Student: The target is uncharacterized protein K02A2.1 from Caenorhabditis elegans: MTSDRNGKLKPRLEAALNALKSVPCVDKQKLGAFGFCIGGLCSLDCARYRFDGIRAVISFHGTLTPIEGIPLELLDDNSIQVHHGDADKHVSKVTVDAFHEEMRARNSDFVFISHGKAMHSFTDPESAGIAPSGVGYDANAEKRSWKATLEFLKEAFA

The starting binder is a nanobody: EVQLVESGGGLVQPGGSLRLSCAASGFTLSRQYAIGWVRRAPGKGEELVARNFPFFGFTSYADSVKGRFTISADISKNTAYLQMNSLRVEDTAVYYCAKGSGFFIFGFPLFDYWGQGTLVTVSS

Backbone model:
């Protein structure tokens, strides 16, 4: 699915969004998304695709690679917050730097938070003790990232 | 490979109880993944009857089952459960356990894997 962003992932995300918009009590113009690992990439892609009504997205320890073959229009209708593990070996410094360049080029309202010592899946207590693999729980990073997420969402939907 | 295997369905009289189990393999139940229970009655669409939000530590139920159904999990057994009490004829359906992808939109998880389902029949 994530190996074919435009052909496989985008339609799944669109279907989920459309199903949510069919609910009568939903404000279709003030939607948010967040996710962990692969779900973090999904949430960033909701912003990158500029889906109507998506105003704020948060990614936790997800990959950051850009989508190929799409219009690179400005991201002037949403805000992005990324929680990155600085010790996450699944996401290289080159990838992080490329993400920053993409966000700058698209004039994104983004916040990038690098959590020192935190690895991939730092929010997941069940990943504890897998440090050599580049995956591991970090209680401080989890707590800090969640606190920042709540404040970000309050601001985005105030 | 992710697998979800439901069990515990069967025939029960109105007012009775059943507990459904969902044994997970190929991933570990954790805070990052929602678990949901979806049912499909004959001739009807899918209904999400229960889900948990492990990261937030709370649960959500369809209005049709509130107060009667309870979702839970035993992380040590990598198994999720749906306790169904005060069953009614309209609860007759195939019940599916579903795993969230770790992606949420407006609080709703996107499910990426389902089990094969277990049949619950409520009749006198």
């Amino acid at each position: 699915m994530t190996s074919d962003r435009n052909g496989k992932l985008k339609p799944r995300l669109e279907a989920a969004l459309n199903a949510l918009k069919s609910v009568p009590c939903v404000d279709k113009q003030k939607l948010g998304a967040f996710g962990f690992c692969i779900g973090g990439l999904c949430s960033l892609d909701c912003a990158r695709y500029r889906f109507d009504g998506i105003r704020a997205v948060i990614s936790f320890h997800g990959t950051l690679t850009p989508i190929e073959g799409i219009p690179l229009e400005l991201l002037d209708d949403n805000s992005i917050q990324v929680h990155h593990g600085d010790a996450d070996k699944h996401v290289s410094k080159v990838t992080v730097d490329a993400f920053h360049e993409e966000m700058r080029a698209r004039n994104s309202d983004f916040v990038f938070i690098s959590h020192g010592k935190a690895m991939h899946s730092f929010t997941d207590p069940e990943s504890a003790g897998i440090a050599p693999s580049g995956v591991g729980y970090d209680a401080n990073a989890e707590k800090r990232s969640w606190k920042a997420t709540l404040e970000f969402l309050k601001e985005a939907f105030a | 490979e992710v697998q979800l295997v439901e069990s515990g369905g069967g025939l029960v009289q109105p007012g009775g109880s059943l507990r459904l189990s969902c044994a997970a393999s190929g991933f570990t139940l954790s805070r990052q993944y929602a678990i949901g229970w979806v049912r499909r009655a004959p001739g009807k669409g899918e209904e999400l009857v229960a889900r948990n939000f492990p990261f937030f530590g709370f649960t959500s139920y369809a209005d049709s089952v509130k107060g009667r159904f309870t979702i839970s999990a035993d992380i040590s057994k990598n198994t999720a459960y749906l306790q169904m009490n005060s069953l009614r004829v309209e609860d007759t359906a195939v019940y599916y356990c579903a795993k969230g992808s770790g992606f949420f939109i407006f609080g709703f998880p996107l499910f990426d894997y389902w089990g094969q389902g277990t049949l619950v029949t409520v009749s006198s």

Where do they meet?

Tutor: Numbering each chain sequentially, without an antibody scheme, the binder's CDR3 pairs its backbone with target strand residues Gly32, Phe34 and Phe36, and rests side chains against a helix bearing Leu13, Leu17 and Leu20. CDR2 covers target aromatics, including Trp146, while CDR1 meets a polar patch around target Asp124. Every structure and binding outcome here is computed, not measured.

Student: Binder Phe108 touches target Leu20. Does phenylalanine 108 to glycine reduce affinity?

Tutor: Yes, predicted affinity falls sharply, so the start remains our reference, the best design so far. No reliable pose emerges, but removing the ring plausibly uncovers a hydrophobic patch and loosens the loop.

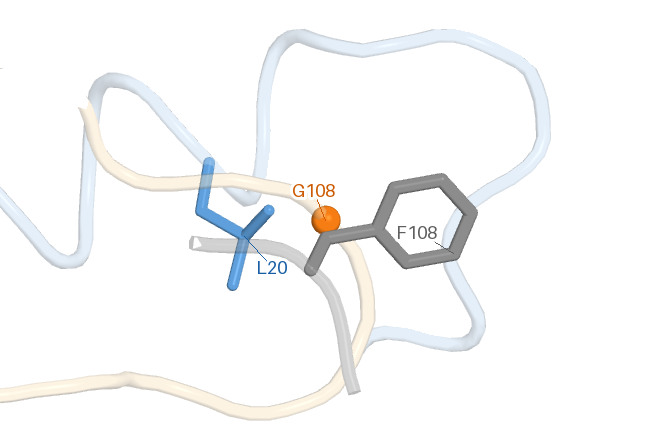
Phenylalanine 108 to glycine near target Leu20, with the old side chain gray, the new residue orange and the target blue. Dashes in these pictures mark polar contacts in a single prediction; the discussion ignores those that don't recur across predictions.

Student: The next step combines glycine 57 to valine, phenylalanine 104 to leucine and phenylalanine 106 to leucine. The glycine has no steady contact, ring 104 meets target Phe34 and Phe36, and ring 106 meets Leu20 and Leu31. Weaker or stronger?

Tutor: Weaker, by prediction. The pose is uncertain, and no single edit can take the blame.

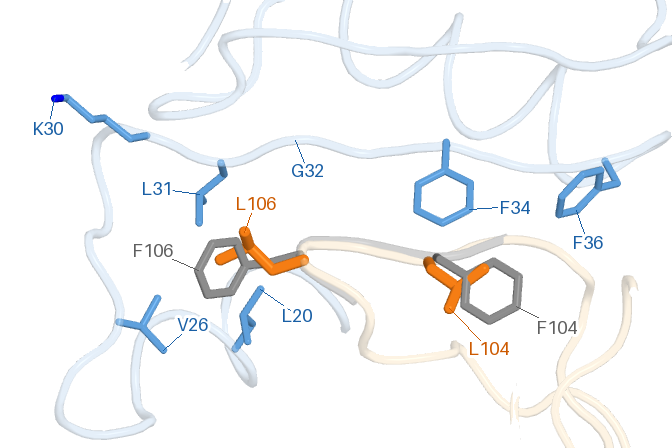
Phenylalanines 104 and 106 to leucine, with target Leu20, Leu31, Phe34 and Phe36.

Student: Binder Tyr33 has no steady partner. Would tyrosine 33 to asparagine compromise the hold?

Tutor: Unlikely; the modelled hold stays about the same, and the edit is not kept. Binder Arg31 and Gln32 gain some packing, but the asparagine also lacks a partner, which may explain the tolerance.

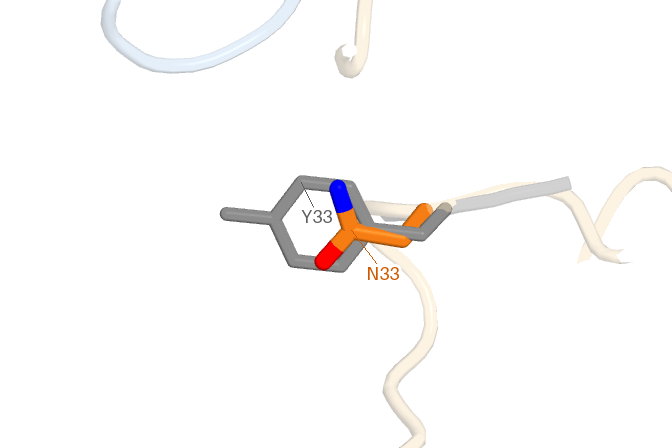
Tyrosine 33 to asparagine, with no target residue close enough to draw.

Student: Binder Ser30 hydrogen-bonds to target Asp124, Phe55 lies against target Phe36, Glu142 and Trp146, and Phe108 against target Leu20. How would you classify the combined effect of serine 30 to tyrosine, phenylalanine 55 to isoleucine and phenylalanine 108 to tyrosine?

Tutor: Decreased predicted binding, without a trustworthy pose. A lost hydrogen bond or poorer aromatic packing could contribute.

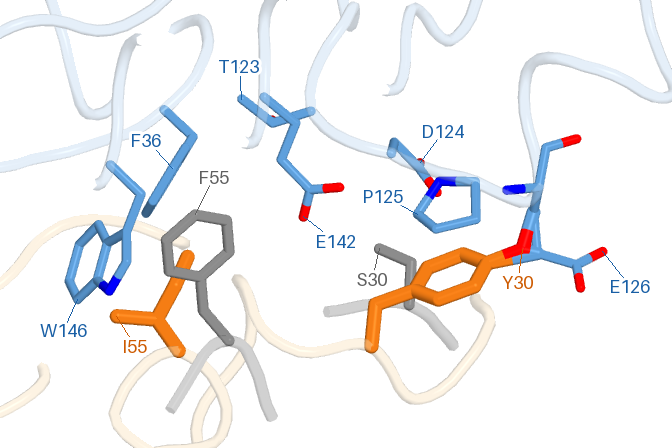
Serine 30 to tyrosine and phenylalanine 55 to isoleucine, with target Phe36, Asp124 and Trp146.

Student: Binder Gln32 hydrogen-bonds to target His61 and Thr123 and touches Phe36 and Asp124. Imagine only glutamine 32 to arginine. How does affinity compare?

Tutor: It is expected to be lower than the reference's. The new contacts are unclear, but the longer, charged arginine may fit this polar niche poorly.

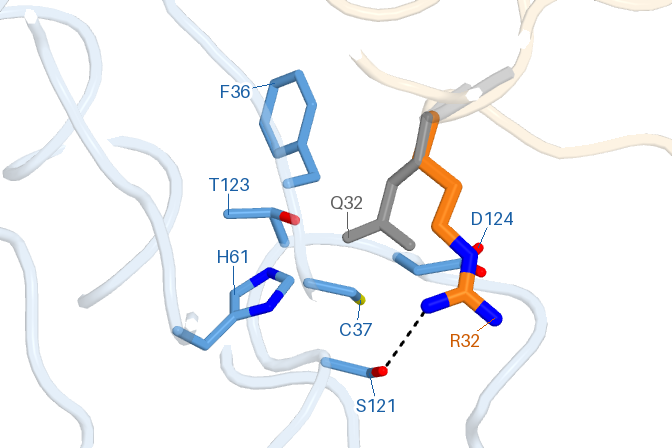
Glutamine 32 to arginine, with target His61, Thr123 and Asp124.

Student: Binder Thr28 touches target Glu126, Phe56 touches target Phe34 and Trp146, and Phe103 nestles among target Leu13, Ala33, Cys42, Ser43 and Cys46. What happens with threonine 28 to glycine, phenylalanine 56 to leucine and phenylalanine 103 to asparagine?

Tutor: Computed binding drops steeply, leaving no dependable pose. A polar amide in a largely hydrophobic pocket is one possible cause.

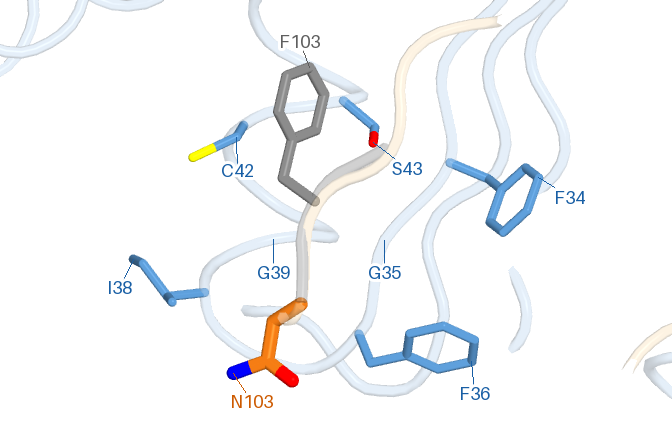
Phenylalanine 103 to asparagine, with target Phe34, Phe36, Cys42 and Ser43.

Student: Binder Ile105 contacts target Leu17, Leu20, Ala33 and Ile54, while Leu110 grazes target Leu13 and Ala16. Do isoleucine 105 to leucine and leucine 110 to isoleucine, with tyrosine 33 to asparagine, reduce affinity?

Tutor: Yes, predicted affinity decreases, and placement is uncertain. The asparagine is neutral alone, so altered branching in CDR3 may matter.

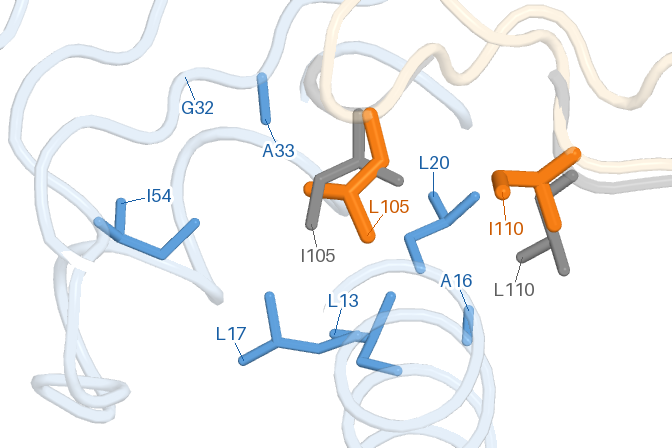
Isoleucine 105 to leucine and leucine 110 to isoleucine, with target Leu13, Leu17 and Leu20.

Student: Binder Leu29 only brushes target Glu126, Phe103 fills its pocket, and Phe106 meets target Leu20 and Leu31. Weaker or stronger with leucine 29 to serine, phenylalanine 103 to asparagine and phenylalanine 106 to tryptophan?

Tutor: Much weaker in the prediction, with no settled pose. Two large losses now share binder Asn103, which is suggestive, though neither isolates it.

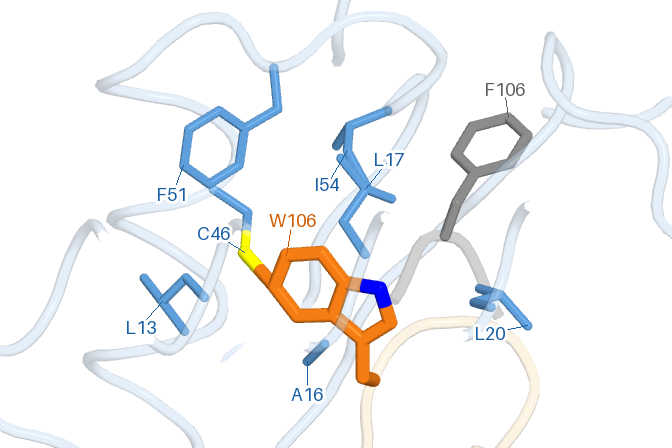
Phenylalanine 106 to tryptophan, with target Leu17, Leu20, Phe51 and Ile54.

Student: Would phenylalanine 106 to leucine alone, removing that ring from target Leu20 and Leu31, compromise the hold?

Tutor: Unlikely; the predicted hold is similar, and the reference stays. Leucine keeps target Leu20 and a backbone hydrogen bond to Gly32, trading Leu31 for Val26. A smaller hydrophobic side chain apparently suffices.

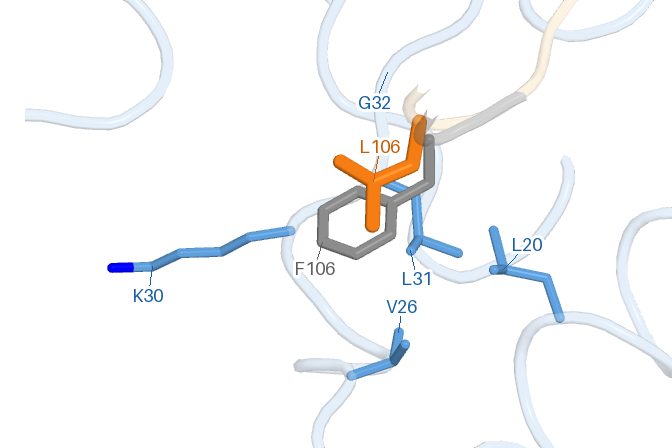
Phenylalanine 106 to leucine, with target Leu20, Val26 and Gly32.

Student: How would you classify isoleucine 105 to phenylalanine, amid target Leu17, Leu20, Ala33 and Ile54?

Tutor: Slightly increased predicted binding, making this the new reference. The ring keeps those partners and adds target Ala16 and Cys46, probably filling the hollow more completely.

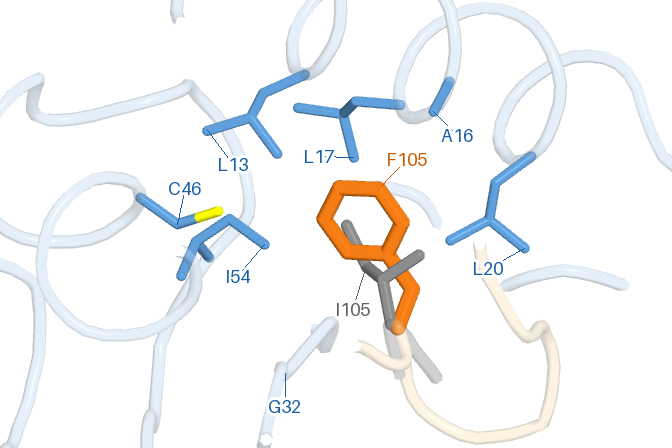
Isoleucine 105 to phenylalanine, with target Ala16, Leu17, Leu20, Cys46 and Ile54.

Student: Imagine phenylalanine 56 to leucine, phenylalanine 58 to aspartate and phenylalanine 104 to leucine. Ring 56 touches target Phe34 and Trp146, ring 58 nothing steadily, and ring 104 target Phe34 and Phe36. How does affinity compare?

Tutor: It is predicted to exceed the reference's, and all three edits carry forward. The pose shifts: binder Leu104 now meets target Ala16, Leu17 and Leu20, while binder Ser101 replaces Gly102 in pairing with target Phe36. Binder Leu56 and Asp58 make no steady contact, and Gln32 loses its bond to target His61. CDR3 seems to slide by one residue into a better fit, though no edit earns the credit alone.

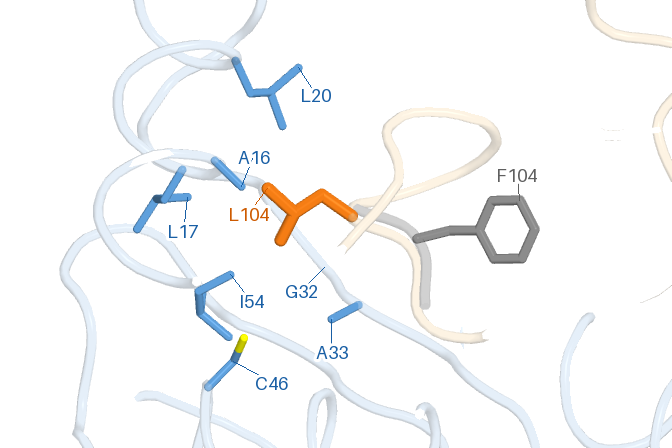
Phenylalanine 104 to leucine, with target Ala16, Leu17 and Leu20.

Student: Binder Gln32 still bonds to target Thr123 and touches Phe36 and Asp124. What happens with glutamine 32 to leucine?

Tutor: Modelled binding goes far down, with no reliable pose. Leucine's side chain cannot hydrogen-bond, and arginine also fares poorly, so both polarity and shape probably count.

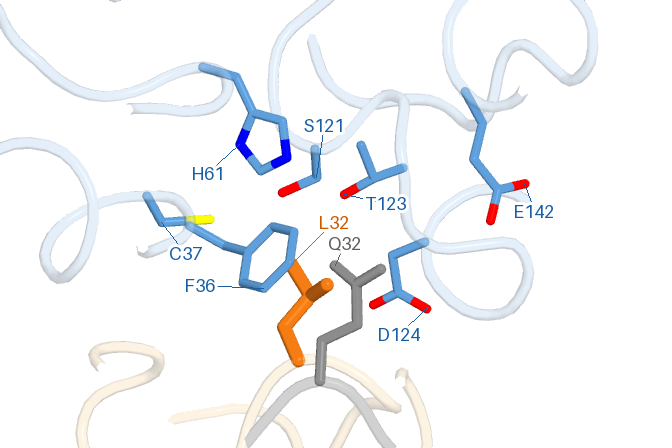
Glutamine 32 to leucine, with target Phe36, Thr123 and Asp124.

Student: Binder Leu110 now rests on target Leu13. Does leucine 110 to isoleucine reduce affinity?

Tutor: No, predicted affinity increases, and this becomes the reference. Isoleucine touches the same residue, so the contacts do not explain the gain. The earlier losing step containing this edit has other edits and a different starting pose.

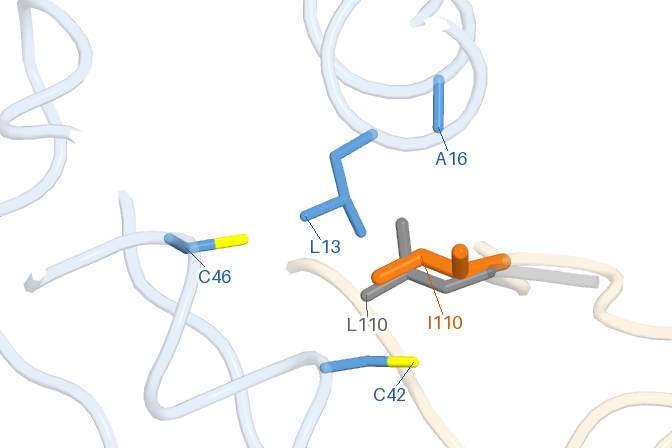
Leucine 110 to isoleucine, with target Leu13, Ala16, Cys42 and Cys46.

Student: Binder Gln32 retains its partners, Ser101 bonds to the backbone of target Phe36 and Gly39, and Phe105 now touches target Gly32 and Phe157. Weaker or stronger with glutamine 32 to arginine, serine 101 to glycine and phenylalanine 105 to leucine?

Tutor: Far weaker, as computed. Binder Arg32 takes over Arg31's salt bridge to target Glu142, Leu105 adds target Phe34 and Leu153, and Gly101 keeps only its backbone pairing. Losing the serine hydroxyl may hurt, as may arginine, already unfavorable alone in the starting design.

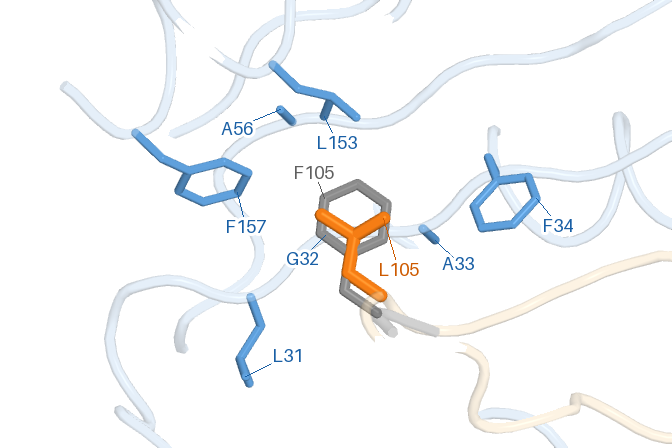
Phenylalanine 105 to leucine, with target Gly32, Phe34, Leu153 and Phe157.

Student: Which design comes out best?

Tutor: The one carrying Leu56, Asp58, Leu104, Phe105 and Ile110: EVQLVESGGGLVQPGGSLRLSCAASGFTLSRQYAIGWVRRAPGKGEELVARNFPFLGDTSYADSVKGRFTISADISKNTAYLQMNSLRVEDTAVYYCAKGSGFLFFGFPIFDYWGQGTLVTVSS

Its predicted binding is far better than the start's, with moderate confidence in the interface.

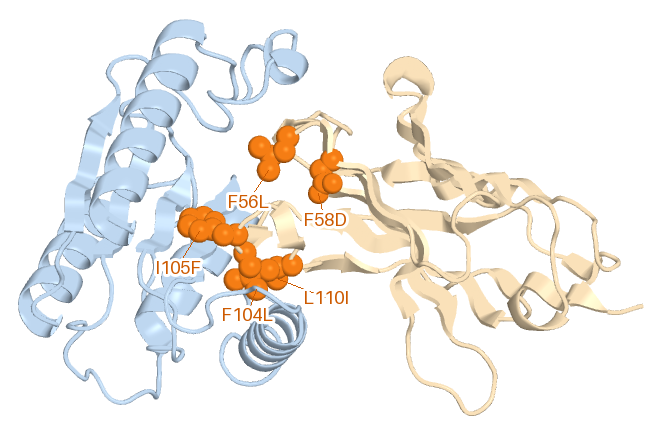
The final complex, target pale blue and binder pale orange, with side chains that differ from the start as orange spheres.

Student: What does this target want from a binder?

Tutor: The predictions favor a CDR3 paired along the target strand, with binder Ser101, Phe103 and Phe105 opposite target Phe36, Phe34 and Gly32. Hydrophobic binder Leu104, Phe108 and Ile110 cover the neighboring helix, and the binder's Phe53 and Phe55 rings meet target aromatics. At the polar patch, binder Ser30, Arg31 and Gln32 engage target Asp124, Glu142 and Thr123.

They disfavor leucine or arginine at binder position 32, glycine at 108 and, less certainly, asparagine at 103.